Client: A leucine in a target loop sits between both antibody chains at this site. The target is a DUF4399 domain-containing protein from Methylibium: MSYRFALFLVSAVALSACVSKPPPGGNTPPSAAQGVYFIEPVDGSTVSSPVKVKFGLKGMTVRPAGELAEGTGHHHLLIDTAGPGQGNVIPADGSHLHFGKGQTETEVQLAPGSHVLKMQFADGLHQSYGEAMSASVRITVR

The starting Fv is: VH: QITLKESGPTLVKPTQTLTLTCTVSGFSLKDFLFNWIRQPPGKALEWLGVISRSGGARYNAAFMSRLTITKDNSKNQVVLTMNNMDPVDTATYYCARLEVEDGPIIFDYWGQGTLVTVSS VL: DIQMTQSPSSLSASVGDRVTITCKASQDNYDYLAWYQQKPGKAPKLLIYDADKRHTGVPDRFSGSGYGTDFTFTISSLQPEDIATYFCQQYFNFAYTFGQGTKLEIK

Backbone model:
Amino acid sequence: MSYRFALFLVSAVALSACVSKPPPGGNTPPSAAQGVYFIEPVDGSTVSSPVKVKFGLKGMTVRPAGELAEGTGHHHLLIDTAGPGQGNVIPADGSHLHFGKGQTETEVQLAPGSHVLKMQFADGLHQSYGEAMSASVRITVR
Amino acid sequence: QITLKESGPTLVKPTQTLTLTCTVSGFSLKDFLFNWIRQPPGKALEWLGVISRSGGARYNAAFMSRLTITKDNSKNQVVLTMNNMDPVDTATYYCARLEVEDGPIIFDYWGQGTLVTVSS
Amino acid sequence: DIQMTQSPSSLSASVGDRVTITCKASQDNYDYLAWYQQKPGKAPKLLIYDADKRHTGVPDRFSGSGYGTDFTFTISSLQPEDIATYFCQQYFNFAYTFGQGTKLEIK
């Protein structure tokens, strides 16, 4: 087995090199000033289905899928799953919902019981920005 | 009728810079992403890079030090520039269209390809 | 990078035969797998995407299956015009990689 150098090219130089300096190998890791959060629902709350979900964002800009400008992306909602890590394309299925048109809110049908909702930000190729651009809430659906 | 056409064929000498132009018709360049992919004789395809609708580009790490992809929406052209060519870079070069909104990341339309030969 | 290992590297079959080609991903690839046909001197043509979905205009004899790491491409009844090289492509992980291909010939 040979050593394989993974495509983890990390360059968090978010500045002077405008649109002409593409990130090496994949998306740029988030800075400490960047993040996502649930506006709705509140962690630990009891809610009815359909569950209203509102996405909060700081330090980046929501743009539709297919755009690769620095500091941009779109939301994904993960239901009872951690999803793939940074640089991987987020699946599109019943547990991984895409908001590729730049939507910042949605309603989801969930069965009664406990659920973990995870918000995951991804770049214009649906590649996860990883845990630094994710947030989770646990809710109870009645 | 959607078409993509690469310029060429092209002969370059080692150390020279390759420039290829992909001209599209039948759709608006600005609405899609475009990729350059090459195939060395008798070998697997290699993905080189992509340029997005907004003009941002990403490159395969193996080529990024010498590769630039740009576009001109008004001319319906995508341009590949690859520095410091070597005989191992001899291949057929393709441009390919990518749609990514909510669909798979697949190359639905390809140019016919253009042969690039690197020899002294 | 996800490595795509394709087998067999070449295959001879008769018209009417069922042909099966496999592709293995070095890590979980979900269903982000496409199959292409490439005839000599021509650009690749997309046949199957998302492991099992037929692209528009592709004949019913072409099909795909698989999830995770193991993927299969099938031609149910080989036709003379199916002589080509077939290869898979993953698009789950950046630097989208291709299998090395299977050259299909008619006996």

Consultant: Everything I say about binding, structures and outcomes alike, comes from computation rather than measurement. H: and L: mark the heavy and light chains, numbered sequentially, and unprefixed residues are the target's.

Client: Round one makes H:S52L and H:R58Y in CDR-H2. The serine touches E67 and L68. The arginine contacts G26, N27 and L68, hydrogen-bonds to Q127 and forms a salt bridge with D123. What happens?

Consultant: The variant ranks far lower than the parent sequence, our best design so far, and has no reliable pose. Tyrosine cannot replace the charge, and leucine may crowd the loop.

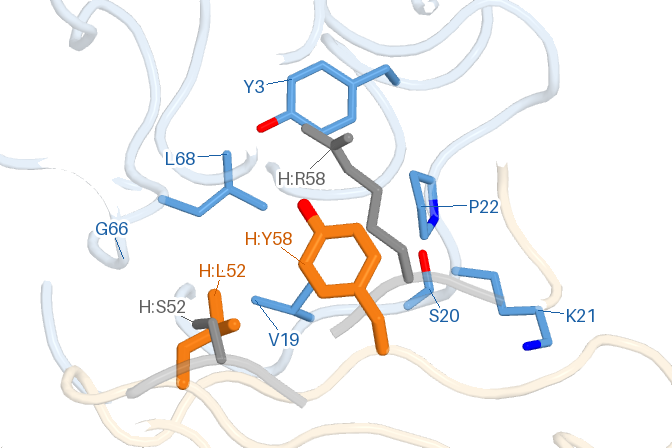
H:S52L and H:R58Y with P22, G66 and L68, showing old side chains in gray, new ones in orange and the target in blue. In every panel, a dashed line is a polar contact in that particular model; the text counts only contacts that most of the models share.

Client: And H:R53Y with L:A95M? H:R53 hydrogen-bonds to the backbones of A65 and G66, while L:A95 has no lasting contact.

Consultant: That is expected to hurt. Tyrosine rests against G66 and E67, methionine stays unengaged, and H:S54 now hydrogen-bonds to E67. Losing both backbone bonds may be the cost.

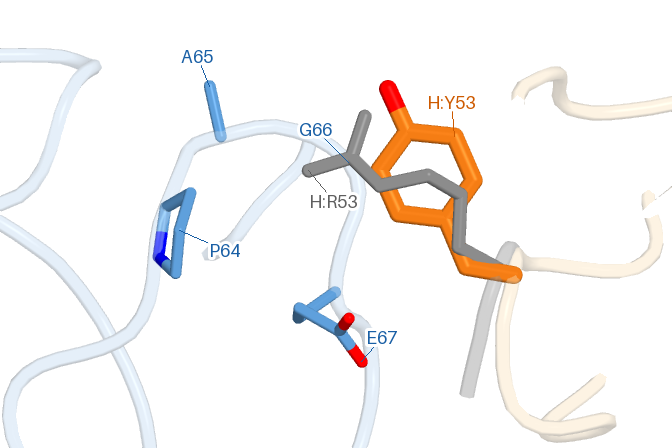
H:R53Y beside A65, G66 and E67.

Client: Round three tries H:S52R and H:R58L, at the serine by L68 and the arginine paired with D123.

Consultant: The modelled interaction gets much weaker, with no trustworthy placement. An arginine at H:52 apparently cannot stand in for the one removed.

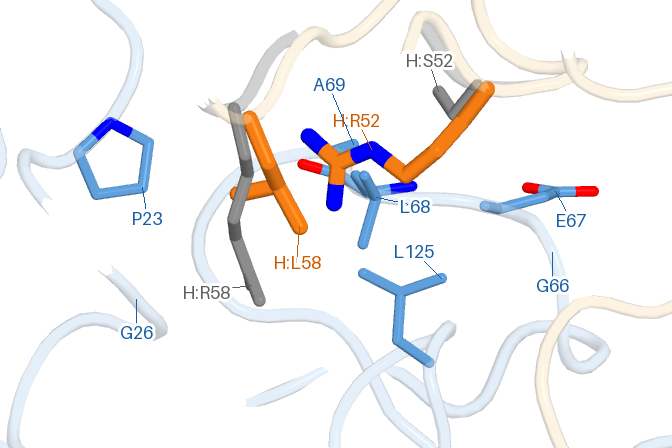
H:S52R and H:R58L overlaid on the parent pose near G26, E67 and L68.

Client: What about H:S52Y with H:R53Y? Both original residues contact the A65 to L68 loop.

Consultant: It ranks far lower, and its pose is uncertain. H:R53Y appears in the milder loss of round two, so I suspect the bulk at H:52.

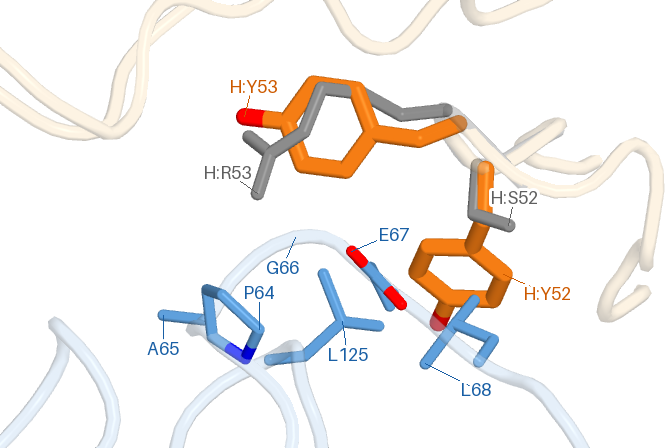
H:S52Y and H:R53Y overlaid on the parent pose along P64 to L68.

Client: Round five makes H:L33N and H:I105W. The leucine touches G66, and the isoleucine touches V89 and L125.

Consultant: This is expected to hurt badly, and no dependable contacts emerge. Tryptophan may overfill a hydrophobic patch, or asparagine may cover G66 poorly.

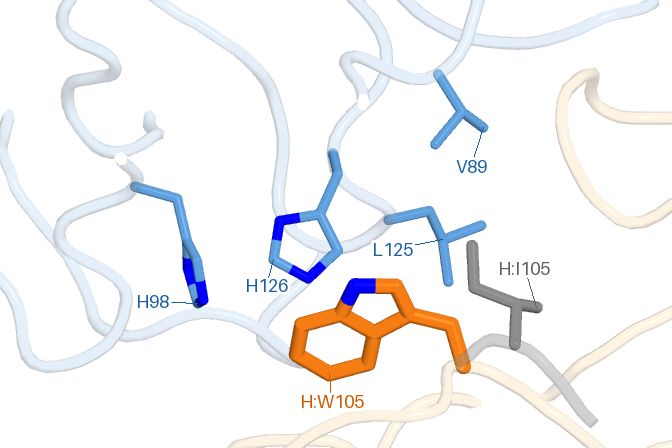
H:I105W with V89, H98, L125 and H126.

Client: How do H:R58G and L:F94W fare? They replace the partner of D123 and a ring lying against G25, L125 and Q127.

Consultant: They rank far lower, without a settled pose. Glycine gives up the salt bridge, though the larger ring could also contribute.

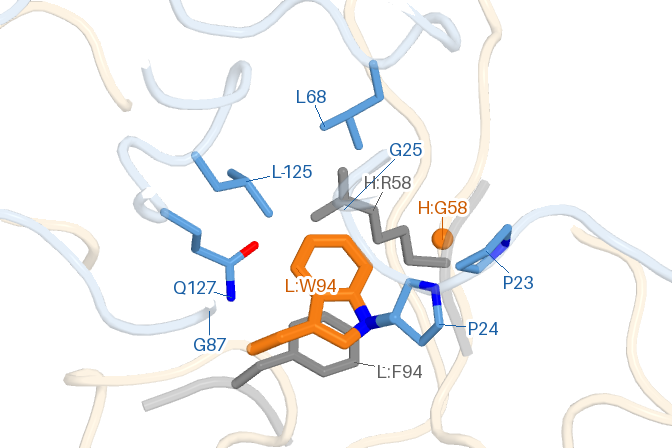
H:R58G and L:F94W with G25, L68, L125 and Q127.

Client: Round seven pairs H:S54K with L:F92M. The serine touches E67, while the phenylalanine touches P84 and N88 and shares a backbone hydrogen bond with V89.

Consultant: It ranks about level, so the parent sequence stays. Lysine contacts E67 without a salt bridge. Methionine loses P84 but keeps N88 and V89, suggesting the ring is dispensable.

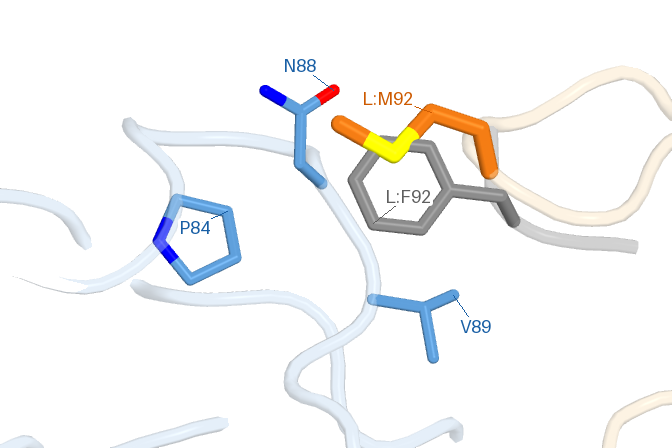
L:F92M beside P84, N88 and V89.

Client: Next come H:S52N, at the serine against E67 and L68, and L:F94I, at the ring against L125.

Consultant: The modelled interaction gets far weaker, and the arrangement is unresolved. Even asparagine may be too large, or isoleucine may lack the ring's broad surface.

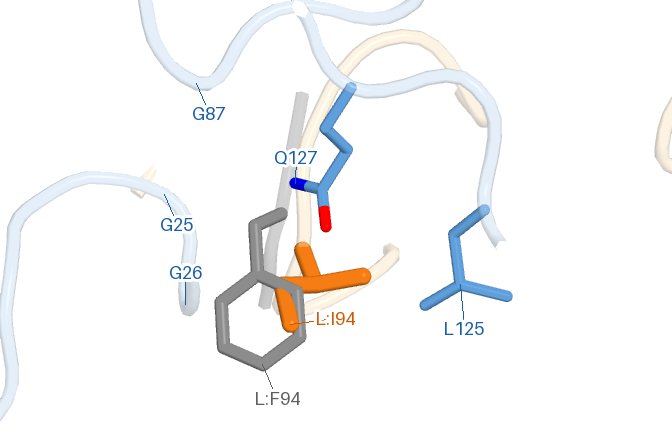
L:F94I with G25, L125 and Q127.

Client: And H:D102T with L:Y30R? The aspartate grazes the target's H98, and the tyrosine rests on P91.

Consultant: Little change is expected, and neither is kept. Threonine brushes A92, while arginine skims G83, P84 and H96. Both positions seem peripheral.

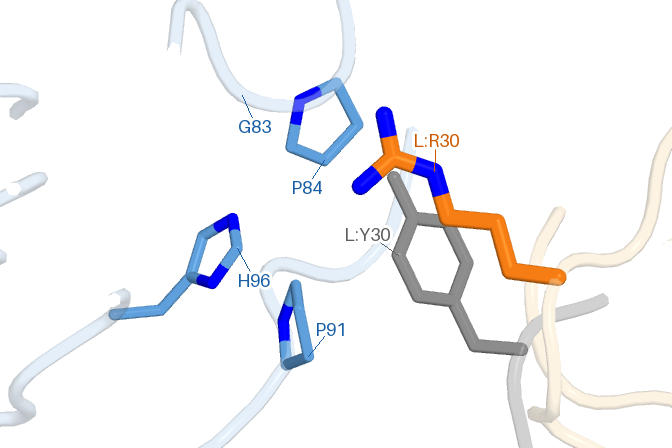
L:Y30R among G83, P84, P91 and H96.

Client: Round ten makes H:S52E, beside E67, and H:L98F, where the leucine just reaches L125.

Consultant: That ranks far lower, with no convincing pose. Glutamate might repel E67, and either larger side chain might not fit.

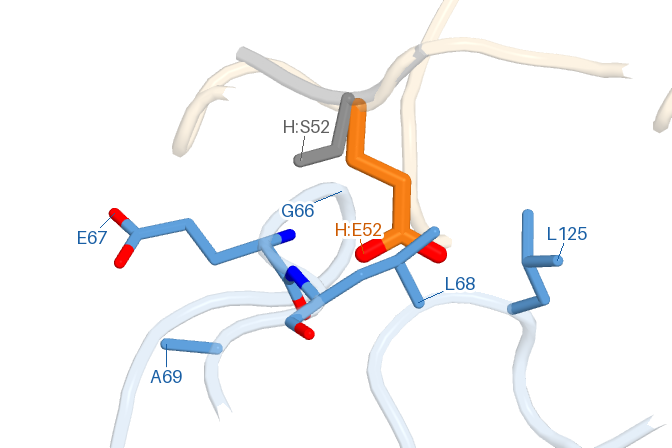
H:S52E overlaid on the parent pose near G66, E67 and L68.

Client: What of H:S52Y with H:I105L? The serine meets E67 and L68, and the isoleucine meets V89 and L125.

Consultant: The pair is expected to hurt greatly, leaving the geometry unclear. Leucine is a conservative substitution, so crowding by tyrosine seems likelier, although it is not isolated.

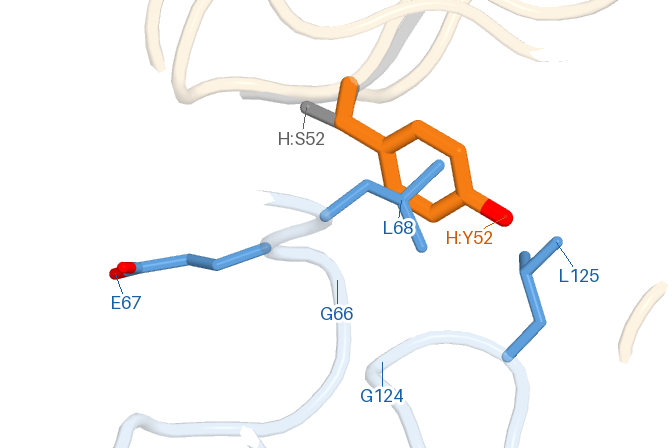
H:S52Y overlaid on the parent pose near E67, L68 and L125.

Client: Round twelve puts H:S52W at that same serine and adds L:Y96M, where tyrosine lightly touches L125.

Consultant: It ranks far lower and cannot be placed reliably. Tryptophan plausibly needs more room than the target loop leaves.

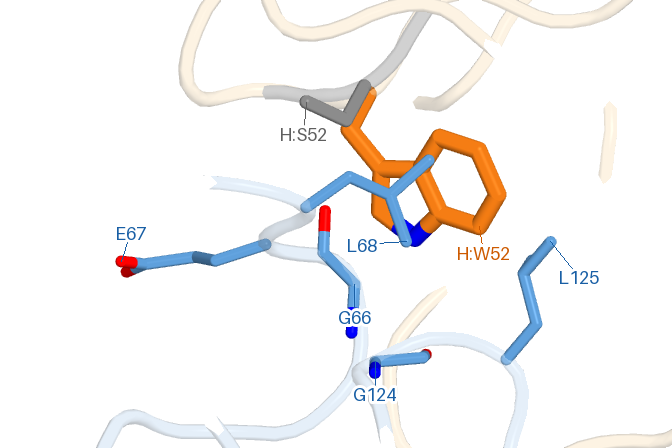
H:S52W overlaid on the parent pose near G66, L68 and L125.

Client: Then H:S52G with H:R53L? The serine lies against E67 and L68, and the arginine bonds to A65 and G66.

Consultant: The modelled interaction gets stronger, and this becomes the parent sequence. Glycine only grazes G66 and L68, while leucine loses the A65 bond but keeps the backbone bond to G66. H:S54 gains a hydrogen bond to E67, and H:R58 gains one to the L68 backbone. Removing a side chain may let the loops settle together, but the two substitutions share the credit.

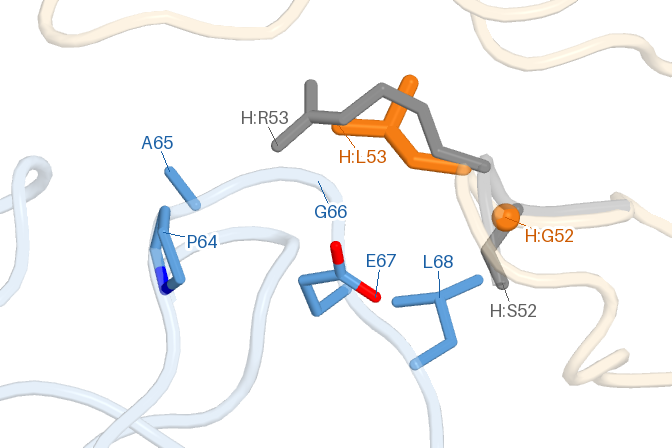
H:S52G and H:R53L along P64 to L68.

Client: Round fourteen makes H:R58Q and H:V100Q. In this parent sequence, the arginine touches and hydrogen-bonds to L68. The valine touches L125, and its backbone bonds to H126.

Consultant: It ranks far lower, with no credible pose. Lost charge near D123 or a polar group beside L125 could explain it.

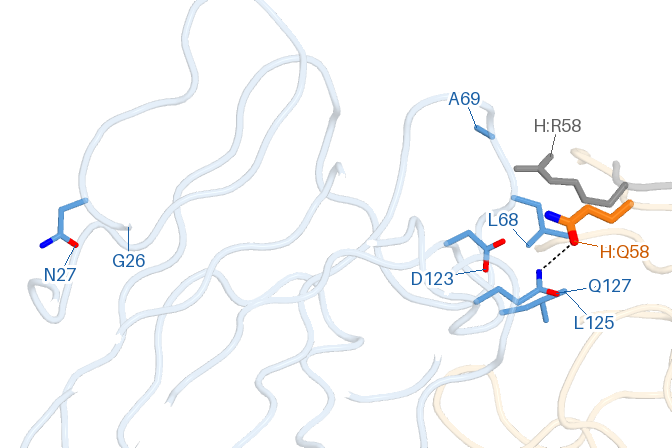
H:R58Q with L68, D123 and Q127.

Client: How about H:G52T and H:L98H? The glycine skims G66 and L68, and the leucine skims L125.

Consultant: They are expected to hurt severely, and the contacts become uncertain. Branched threonine may crowd the loop, while histidine may be too polar for L125.

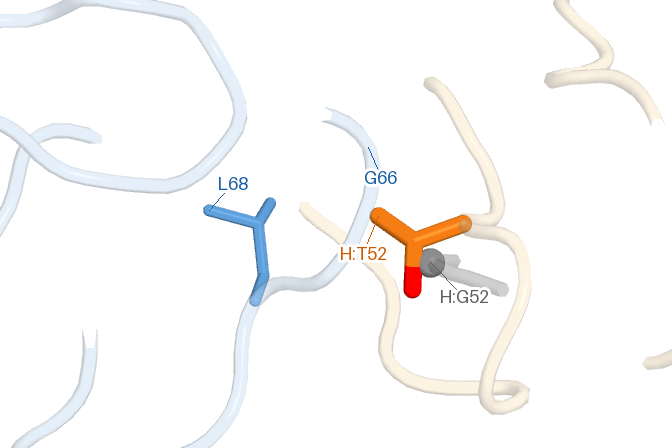
H:G52T beside G66 and L68.

Client: Round sixteen tries L:F92L and L:Y96I. The phenylalanine contacts P84, N88 and V89, and the tyrosine brushes L125.

Consultant: This ranks higher, and both substitutions join the parent sequence. Leucine keeps N88 and the V89 backbone bond, while isoleucine has no persistent contact. L:Y32 gains a bond to the V89 backbone, and H:V100 shifts from L125 to A65 and G66. The substituted residues' own contacts don't explain the gain, which may reflect a small repositioning.

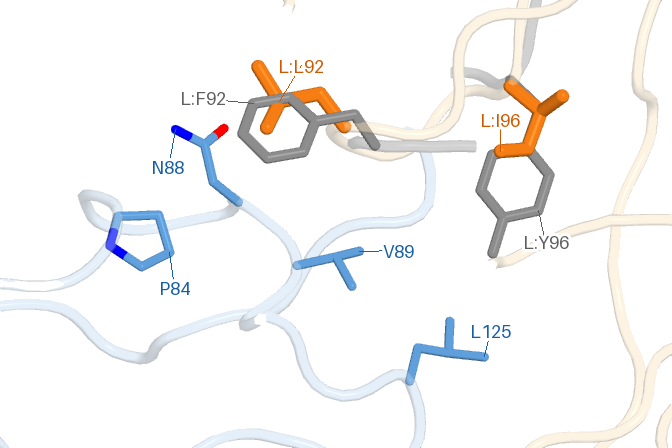
L:F92L and L:Y96I with P84, N88, V89 and L125.

Client: And L:L92Y with L:N93S? The leucine rests on N88, and the asparagine hydrogen-bonds to it.

Consultant: The modelled interaction gets weaker. Tyrosine reaches P84 and bonds to N88, but serine hardly meets N88. The added contacts may not repay the loss of the asparagine's bond.

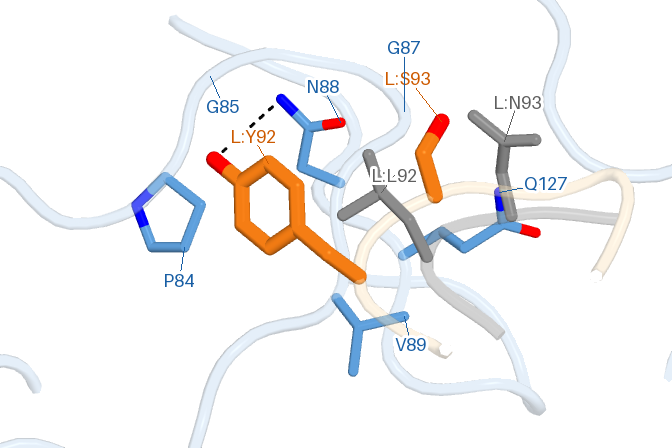
L:L92Y and L:N93S near P84, N88 and V89.

Client: Which design comes out best?

Consultant: The one carrying H:S52G, H:R53L, L:F92L and L:Y96I, which ranks far higher than the start and has a confidently predicted interface: VH: QITLKESGPTLVKPTQTLTLTCTVSGFSLKDFLFNWIRQPPGKALEWLGVIGLSGGARYNAAFMSRLTITKDNSKNQVVLTMNNMDPVDTATYYCARLEVEDGPIIFDYWGQGTLVTVSS VL: DIQMTQSPSSLSASVGDRVTITCKASQDNYDYLAWYQQKPGKAPKLLIYDADKRHTGVPDRFSGSGYGTDFTFTISSLQPEDIATYFCQQYLNFAITFGQGTKLEIK

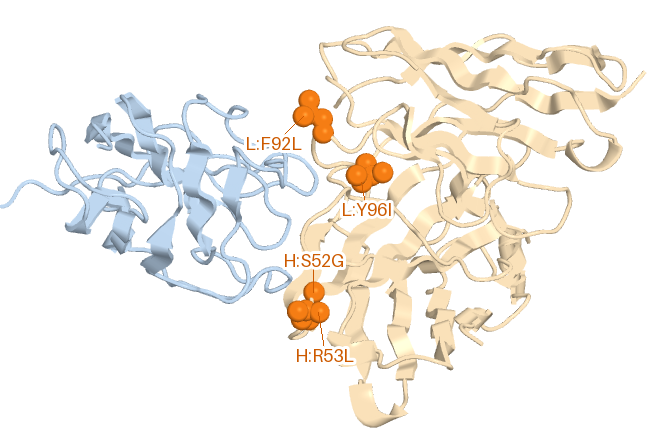
The whole final complex, with the target pale blue, the binder pale orange and side chains that differ from the start as orange spheres.

Client: So what does this target want from a binder?

Consultant: The predictions favor a close fit to its loop backbones. That means glycine at H:52 together with leucine at H:53, whose backbone bonds to G66. They favor arginine at H:58 for D123, and hydrophobic side chains at H:L33 and H:V100 by G66, H:I105 on V89 and L:F94 on L125. Along N88 and V89, they favor hydrogen bonds from L:Y32, L:N93 and the backbone of L:L92, with that leucine accompanied by L:I96.

Avoid anything larger than serine at H:52, and avoid replacing H:R58, H:I105 or L:F94. Every such variant ranks far lower, although each carries a second substitution, so the recurring patterns at H:52 and H:58 are the firmest guide.